# Reading side-chain swaps in an antibody Fv against a YdaS family protein

The target was a YdaS family helix-turn-helix protein from Burkholderiales: MEKLKTYLAAMPSLERQHFAARCGTTHAFLRNIVYGQRVAGEKLCVAIERESRGAVTRRDLRPTDWREIWPELNAQPEAA

The starting Fv was: VH: DVQLKQSGPGLVQPSQSLSITCTVSGFSLSDYDIHWVRQSPGKGLEWLGVIFLGGNKRYNAAFISRLTISKDNSKSQVFFKMNSLQANDTGIYYCGRGTTVAGALYWGQGTSVTVSS VL: DIQMTQTTSSLSASLGDRVTISCRASQDILGYLNWYQQKPDGTVKLLIYYAKRLHSGVPSRFSGSGSGTDYSLTISNLEQEDIATYFCQQTFYPPFTFGGGTKLEIK

The site combined helical residues, including K3, T6, Y7, A9, A10, E15, R22, E49 to E51 and D60, with the R53 to T57 loop and the tail around A79 and A80. Target residues have no prefix here, while H: and L: mark the binder's heavy and light chains, numbered sequentially rather than by an antibody scheme.

All structures and binding effects came from a prediction model, so treat them as plausible guesses, not measurements. Each candidate was built on the best design so far, called the parent.

## 1. H:F52→V, H:N56→H, H:Y59→W

H:F52 rested against G54 and A55, H:N56 hydrogen-bonded to K3, D60 and the A55 backbone, and H:Y59 grazed the tail. The candidate came out far behind in the prediction. It had no reliable binding pose, so its new contacts were unknown. Shrinking the phenylalanine or disturbing the asparagine's bonds could each explain the loss.

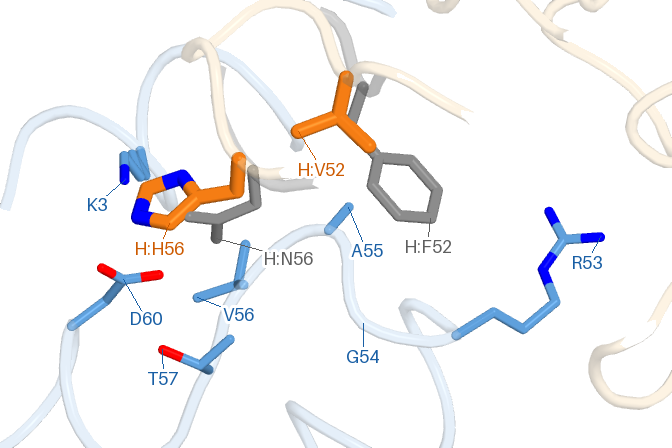
H:N56→H and H:F52→V overlaid on the parent's pose near K3, G54, A55 and D60, with old side chains gray, new ones orange and target residues blue. Only one of the repeated predictions is pictured each time, with dashes for its possible hydrogen bonds; the discussion ignores those that don't recur across predictions.

## 2. H:F52→G, H:L53→R, H:T100→S

H:F52 covered G54 and A55, and H:L53 lay against T6 and Y7. H:T100 also touched Y7, while its backbone hydrogen-bonded to R53. These swaps were predicted to weaken binding greatly. No dependable pose emerged, perhaps because two positions lost nonpolar surface while the third gained a charge.

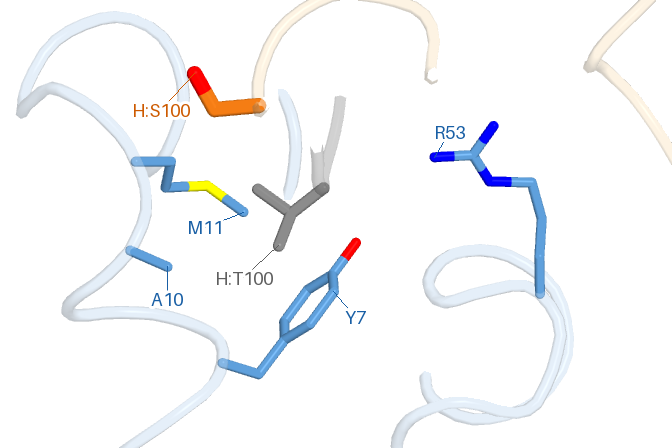
H:T100→S on the parent's pose, beside Y7, A10, M11 and R53.

## 3. H:S30→L, H:N56→S, H:Y59→D

H:S30 only brushed T6 and H:Y59 the tail, whereas H:N56 linked K3, A55 and D60. The combination was predicted to be very harmful, and its placement was uncertain. Serine is polar, but probably too short to span the partners that the amide reached.

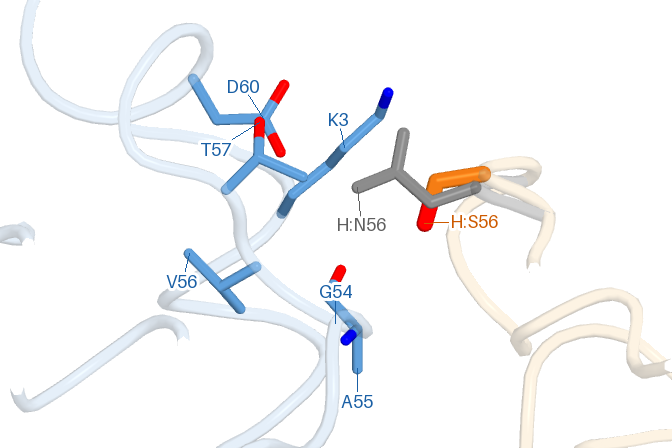
H:N56→S on the parent's pose, among K3, A55 and D60.

## 4. H:S30→A, H:F52→L, H:R58→K

H:F52 sat on G54 and A55. H:S30 made marginal contact with T6, as did H:R58 with R53, G54 and the tail. In the prediction, this candidate fell far behind and found no convincing pose. Even conservative swaps change shape: leucine lacks the flat ring, and lysine lacks arginine's broad hydrogen-bonding group. Either might have mattered.

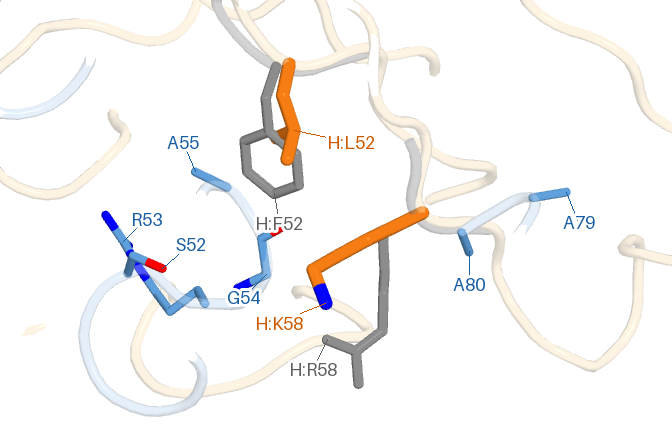
H:F52→L and H:R58→K on the parent's pose, with R53, G54, A55, A79 and A80.

## 5. H:T100→Q, H:V101→K, H:G103→W

In CDR-H3, H:T100 touched Y7 and H:V101 touched E15, and both hydrogen-bonded to R53 through their backbones. H:G103 had no consistent partner. Predicted binding weakened sharply, with no trustworthy pose. Lysine might have paired with E15, but three larger side chains may have distorted the binder's loop.

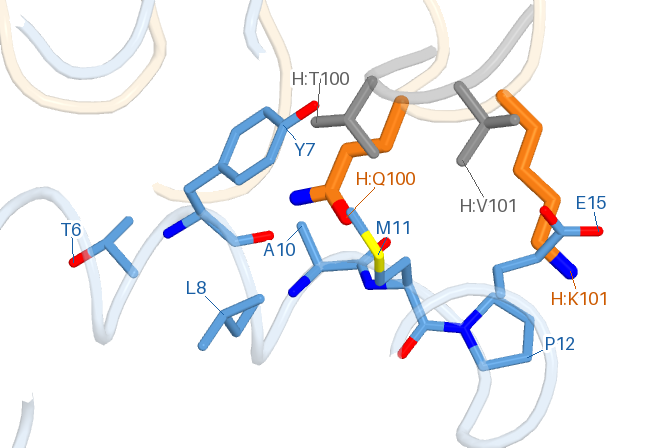
H:T100→Q and H:V101→K on the parent's pose, near Y7, M11 and E15.

## 6. H:G54→I, H:N56→E, H:K57→V

H:G54 skimmed K3, H:N56 bonded to K3, A55 and D60, and H:K57 made no lasting contact. The set was predicted to be strongly harmful, leaving the pose unresolved. Glutamate may have been repelled by D60, and the two branched residues could have strained CDR-H2.

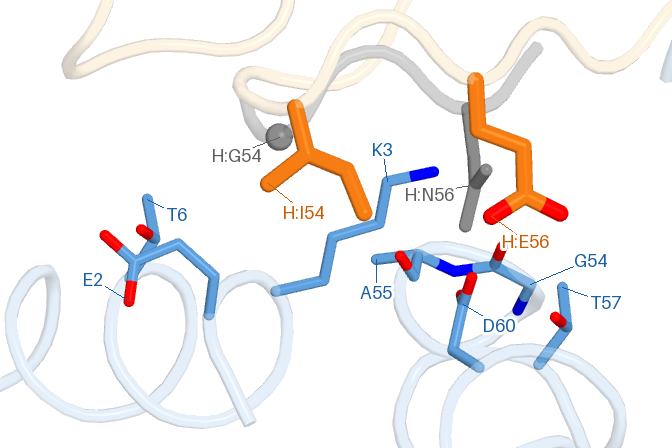
H:N56→E and H:G54→I on the parent's pose, near K3, T6, A55 and D60.

## 7. H:D31→W, H:Y59→W, H:A102→T

All three old residues made only glancing contact: H:D31 with A10, H:Y59 with A79 and A80, and H:A102 with R53. This candidate came out ahead in the prediction and became the parent, carrying all three swaps forward.

H:W31 now lay against T6 and A9, and H:W59 against A79, while H:T102 had no stable contact. Elsewhere, H:K57 reached A79, H:R58 settled on G54 and L:P94 met R53, though H:L53 lost Y7.

Broad indole rings suit small residues such as alanine, so added packing at the edges was a likely reason, though no swap was tested alone. H:Y59→W had also been in candidate 1, suggesting that its companions caused that loss.

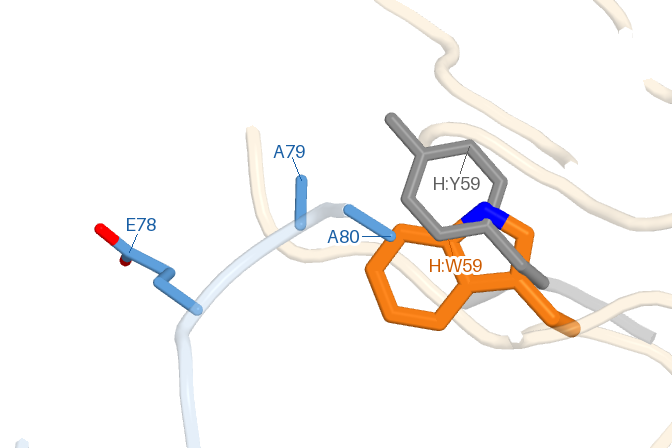
H:Y59→W beside E78, A79 and A80.

## 8. H:S30→T, H:W31→D, H:R58→L

H:S30 grazed T6, and H:W31 covered T6 and A9. H:R58 lay on G54 and hydrogen-bonded to the R53 backbone. The swaps were predicted to weaken binding severely, and no reliable pose remained. Returning to aspartate presumably gave up the indole's packing, and a leucine side chain could not replace arginine's hydrogen bond.

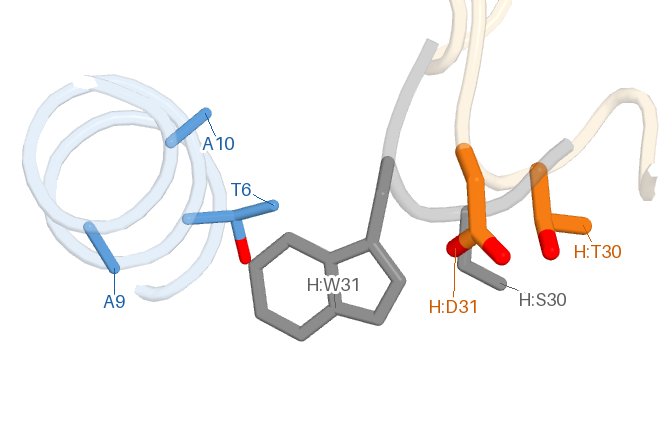
H:W31→D and H:S30→T beside T6, A9 and A10.

## 9. H:W31→D, H:R58→Q, H:W59→Y

H:W31 contacted T6 and A9, H:R58 held R53 and G54, and H:W59 rested on A79. The prediction put this candidate far behind the parent, without a settled pose. Reverting both tryptophans probably removed useful packing, but that could not be separated from the loss of arginine.

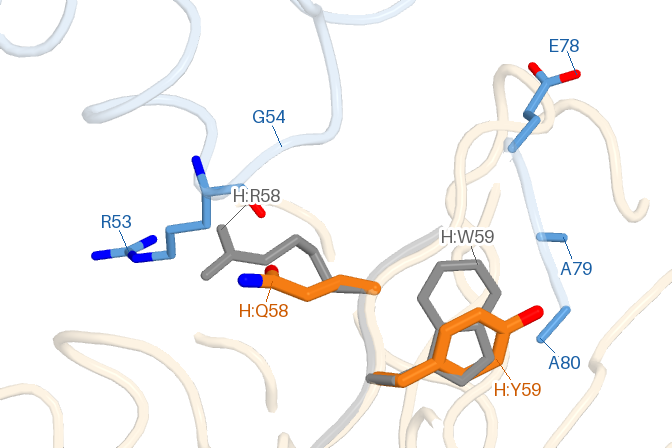
H:R58→Q and H:W59→Y on the parent's pose, near R53, G54 and A79.

## 10. H:L53→Y, L:F92→I, L:F96→Y

H:L53 leaned on T6. Both light-chain residues engaged target R53, L:F92 through a backbone hydrogen bond and L:F96 through packing. Together the swaps were predicted to be highly harmful. The pose was uncertain, but a bulky ring beside the helix or an extra hydroxyl beside R53 may have crowded the interface.

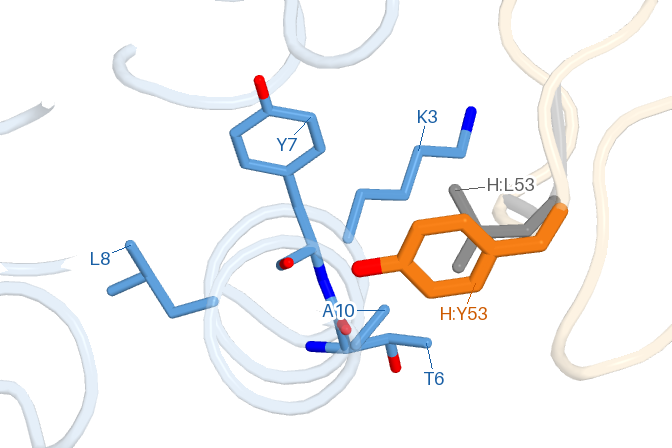
H:L53→Y on the parent's pose, alongside K3, T6, Y7 and A10.

## 11. H:F52→Y, H:N56→D, L:F92→I

In this parent, H:F52 spanned R53, G54 and A55. H:N56 retained its hydrogen bonds, and the L:F92 backbone bonded to R53. Binding was predicted to be much weaker, with no credible pose. Aspartate matches asparagine's size but lacks its side-chain donor, a probable mismatch beside D60. Tyrosine's hydroxyl may also have lacked room.

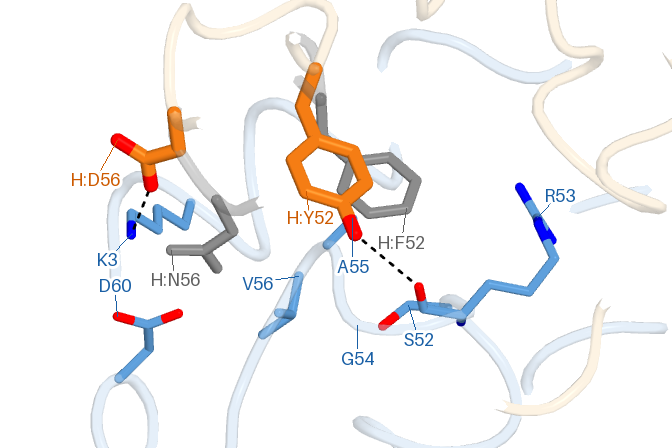
H:N56→D and H:F52→Y with K3, R53, G54, A55 and D60.

## 12. H:F52→W, H:R58→K, L:Y32→N

H:F52 and H:R58 both engaged the target loop around R53 and G54, while L:Y32 lightly touched R22 and R53. The candidate trailed far behind in the prediction and could not be placed reliably. Tryptophan may have been too large so near the target backbone, and lysine may not have reproduced arginine's bonding geometry.

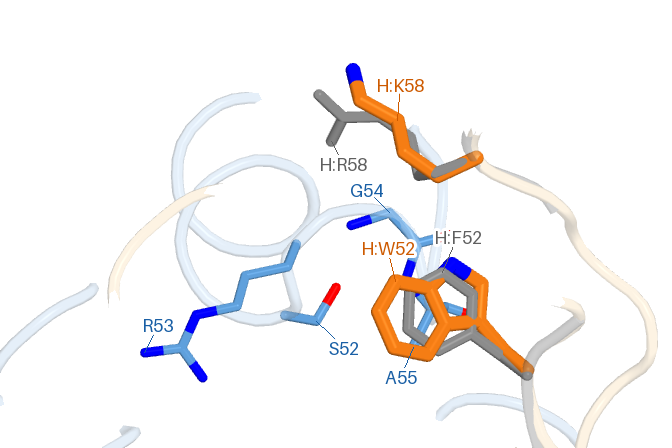
H:F52→W and H:R58→K on the parent's pose, against S52 to A55.

## 13. H:N56→H, H:K57→V, H:R58→E

H:N56 joined K3, A55 and D60, H:K57 touched A79, and H:R58 bonded to the R53 backbone. These swaps were predicted to do substantial harm, and gave no firm pose. Histidine probably misplaced the polar groups at H:56, while glutamate brought negative charge toward a site that already held several acids.

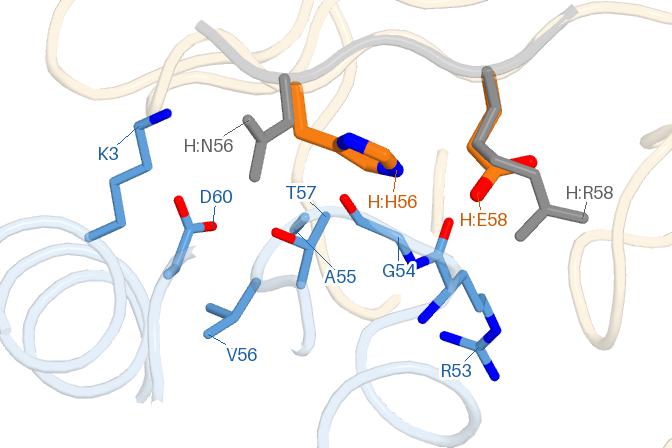
H:N56→H and H:R58→E on the parent's pose, near K3, R53, A55 and D60.

## 14. H:W31→R, H:N56→R, L:F96→H

H:W31 lay over T6 and A9, H:N56 bridged K3 and D60, and L:F96 supported R53. The model predicted a large weakening of binding and offered no dependable pose. Arginine was likely too long for the asparagine's niche, and the other swaps reduced hydrophobic surface.

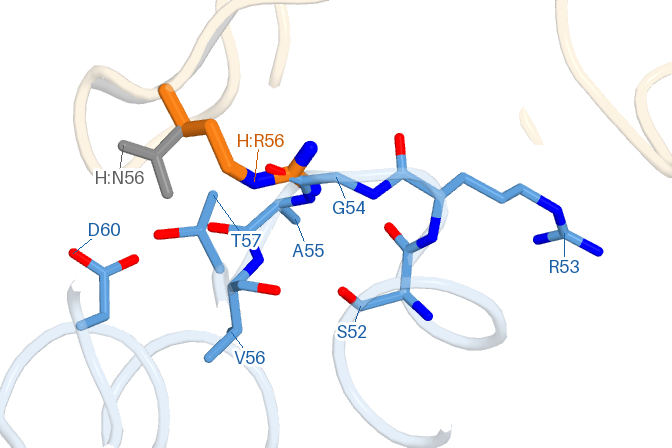
H:N56→R on the parent's pose, beside A55, T57 and D60.

## 15. H:S30→T, H:L53→T, L:R53→S

H:L53 pressed against T6, which H:S30 only skimmed, and the binder's own L:R53 just reached E15. This candidate came out far behind in the prediction, with its pose undetermined. Shortening the leucine may have cost packing, but these modest contacts did not explain so large a drop.

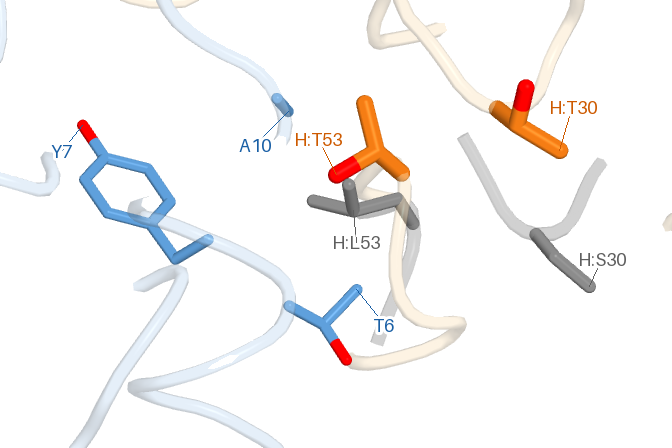
H:L53→T and H:S30→T next to T6, Y7 and A10.

## 16. H:F52→L, H:V101→P, L:F92→G

H:F52 covered R53 to A55, H:V101 sat against M11 and E15, and the L:F92 backbone bonded to R53. The trio was predicted to be very harmful, and no clear pose resulted. Beyond the loss of two rings, proline could have bent CDR-H3 and glycine loosened CDR-L3.

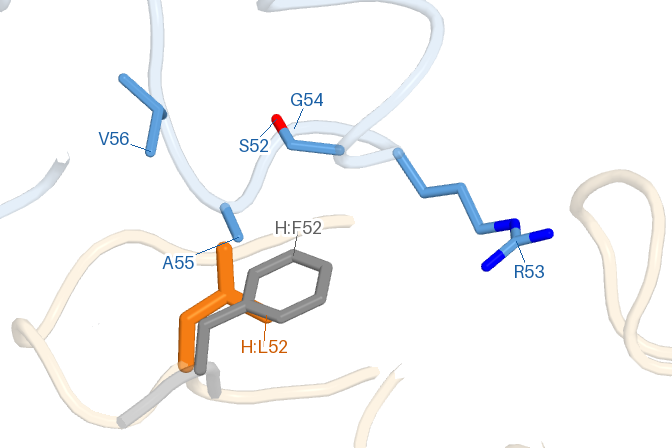
H:F52→L on the parent's pose, facing R53, G54 and A55.

## 17. H:G54→N, H:T100→V, L:Y32→R

H:G54 scarcely reached K3, H:T100 rested on Y7, and L:Y32 brushed R22 and R53. The swaps were predicted to strengthen binding, and all three were kept.

H:N54 nestled against K3 and T6, hydrogen-bonded to the K3 and A55 backbones, and also bonded to K3 through its own backbone. H:V100 kept the Y7 contact and regained the backbone bond to R53 seen at the start. L:R32 formed a salt bridge with E51, although it sat close to the like charge of R22.

Elsewhere, H:L53 gained A10, and L:Y93 hydrogen-bonded to E49 and lay against R50. Packing was lost between H:W31 and T6, H:F52 and R53, and H:N56 and A55.

Asparagine plausibly satisfied exposed backbone groups, and arginine supplied a partner for an acid. Valine, unlike the earlier serine and glutamine, kept threonine's branched shape while offering Y7 a nonpolar face. Any of these could have contributed.

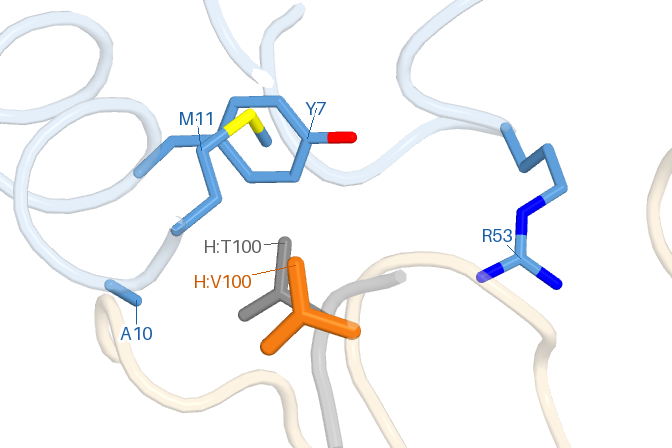
H:T100→V beside Y7, A10, M11 and R53.

## The final design and what the predictions favored

Candidate 17 was the best overall, far ahead of the start in the prediction. It carried H:D31→W, H:G54→N, H:Y59→W, H:T100→V, H:A102→T and L:Y32→R, and its interface was modelled with confidence.

Its sequence was: VH: DVQLKQSGPGLVQPSQSLSITCTVSGFSLSWYDIHWVRQSPGKGLEWLGVIFLNGNKRWNAAFISRLTISKDNSKSQVFFKMNSLQANDTGIYYCGRGTVVTGALYWGQGTSVTVSS VL: DIQMTQTTSSLSASLGDRVTISCRASQDILGRLNWYQQKPDGTVKLLIYYAKRLHSGVPSRFSGSGSGTDYSLTISNLEQEDIATYFCQQTFYPPFTFGGGTKLEIK

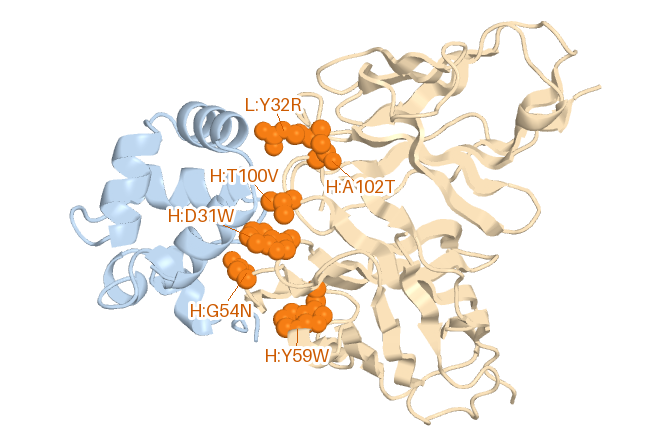
The whole final complex, with the target pale blue, the binder pale orange and side chains that differ from the start as orange spheres.

Swaps always came in threes, so preferences at single positions remained inferences. In CDR-H2, the predictions favored phenylalanine at H:52 against G54 and A55, leucine at H:53 against T6 and A10, and short neutral amides at H:54 and H:56 to bond with K3 and the A55 backbone, the latter also reaching D60.

Around that core, they favored tryptophans at H:31 and H:59 over the alanine pairs A9/A10 and A79/A80, and compact branched residues at H:100 and H:101 against Y7 and E15. Arginines at H:58 and L:32 ended up paired with E49 and E51. Target R53 was cradled by L:Y93, L:P94 and L:F96, with backbone hydrogen bonds from H:V100 and L:T91.

The changes to avoid, on this evidence, were resizing H:F52, altering the length or charge of H:N56, and replacing H:L53, H:R58, H:V101, L:F92 or L:F96. Every candidate that did so fell far behind, even when the swap looked conservative. The predictions favored preserving those residues while adding packing or polar partners at positions that had only grazed the target.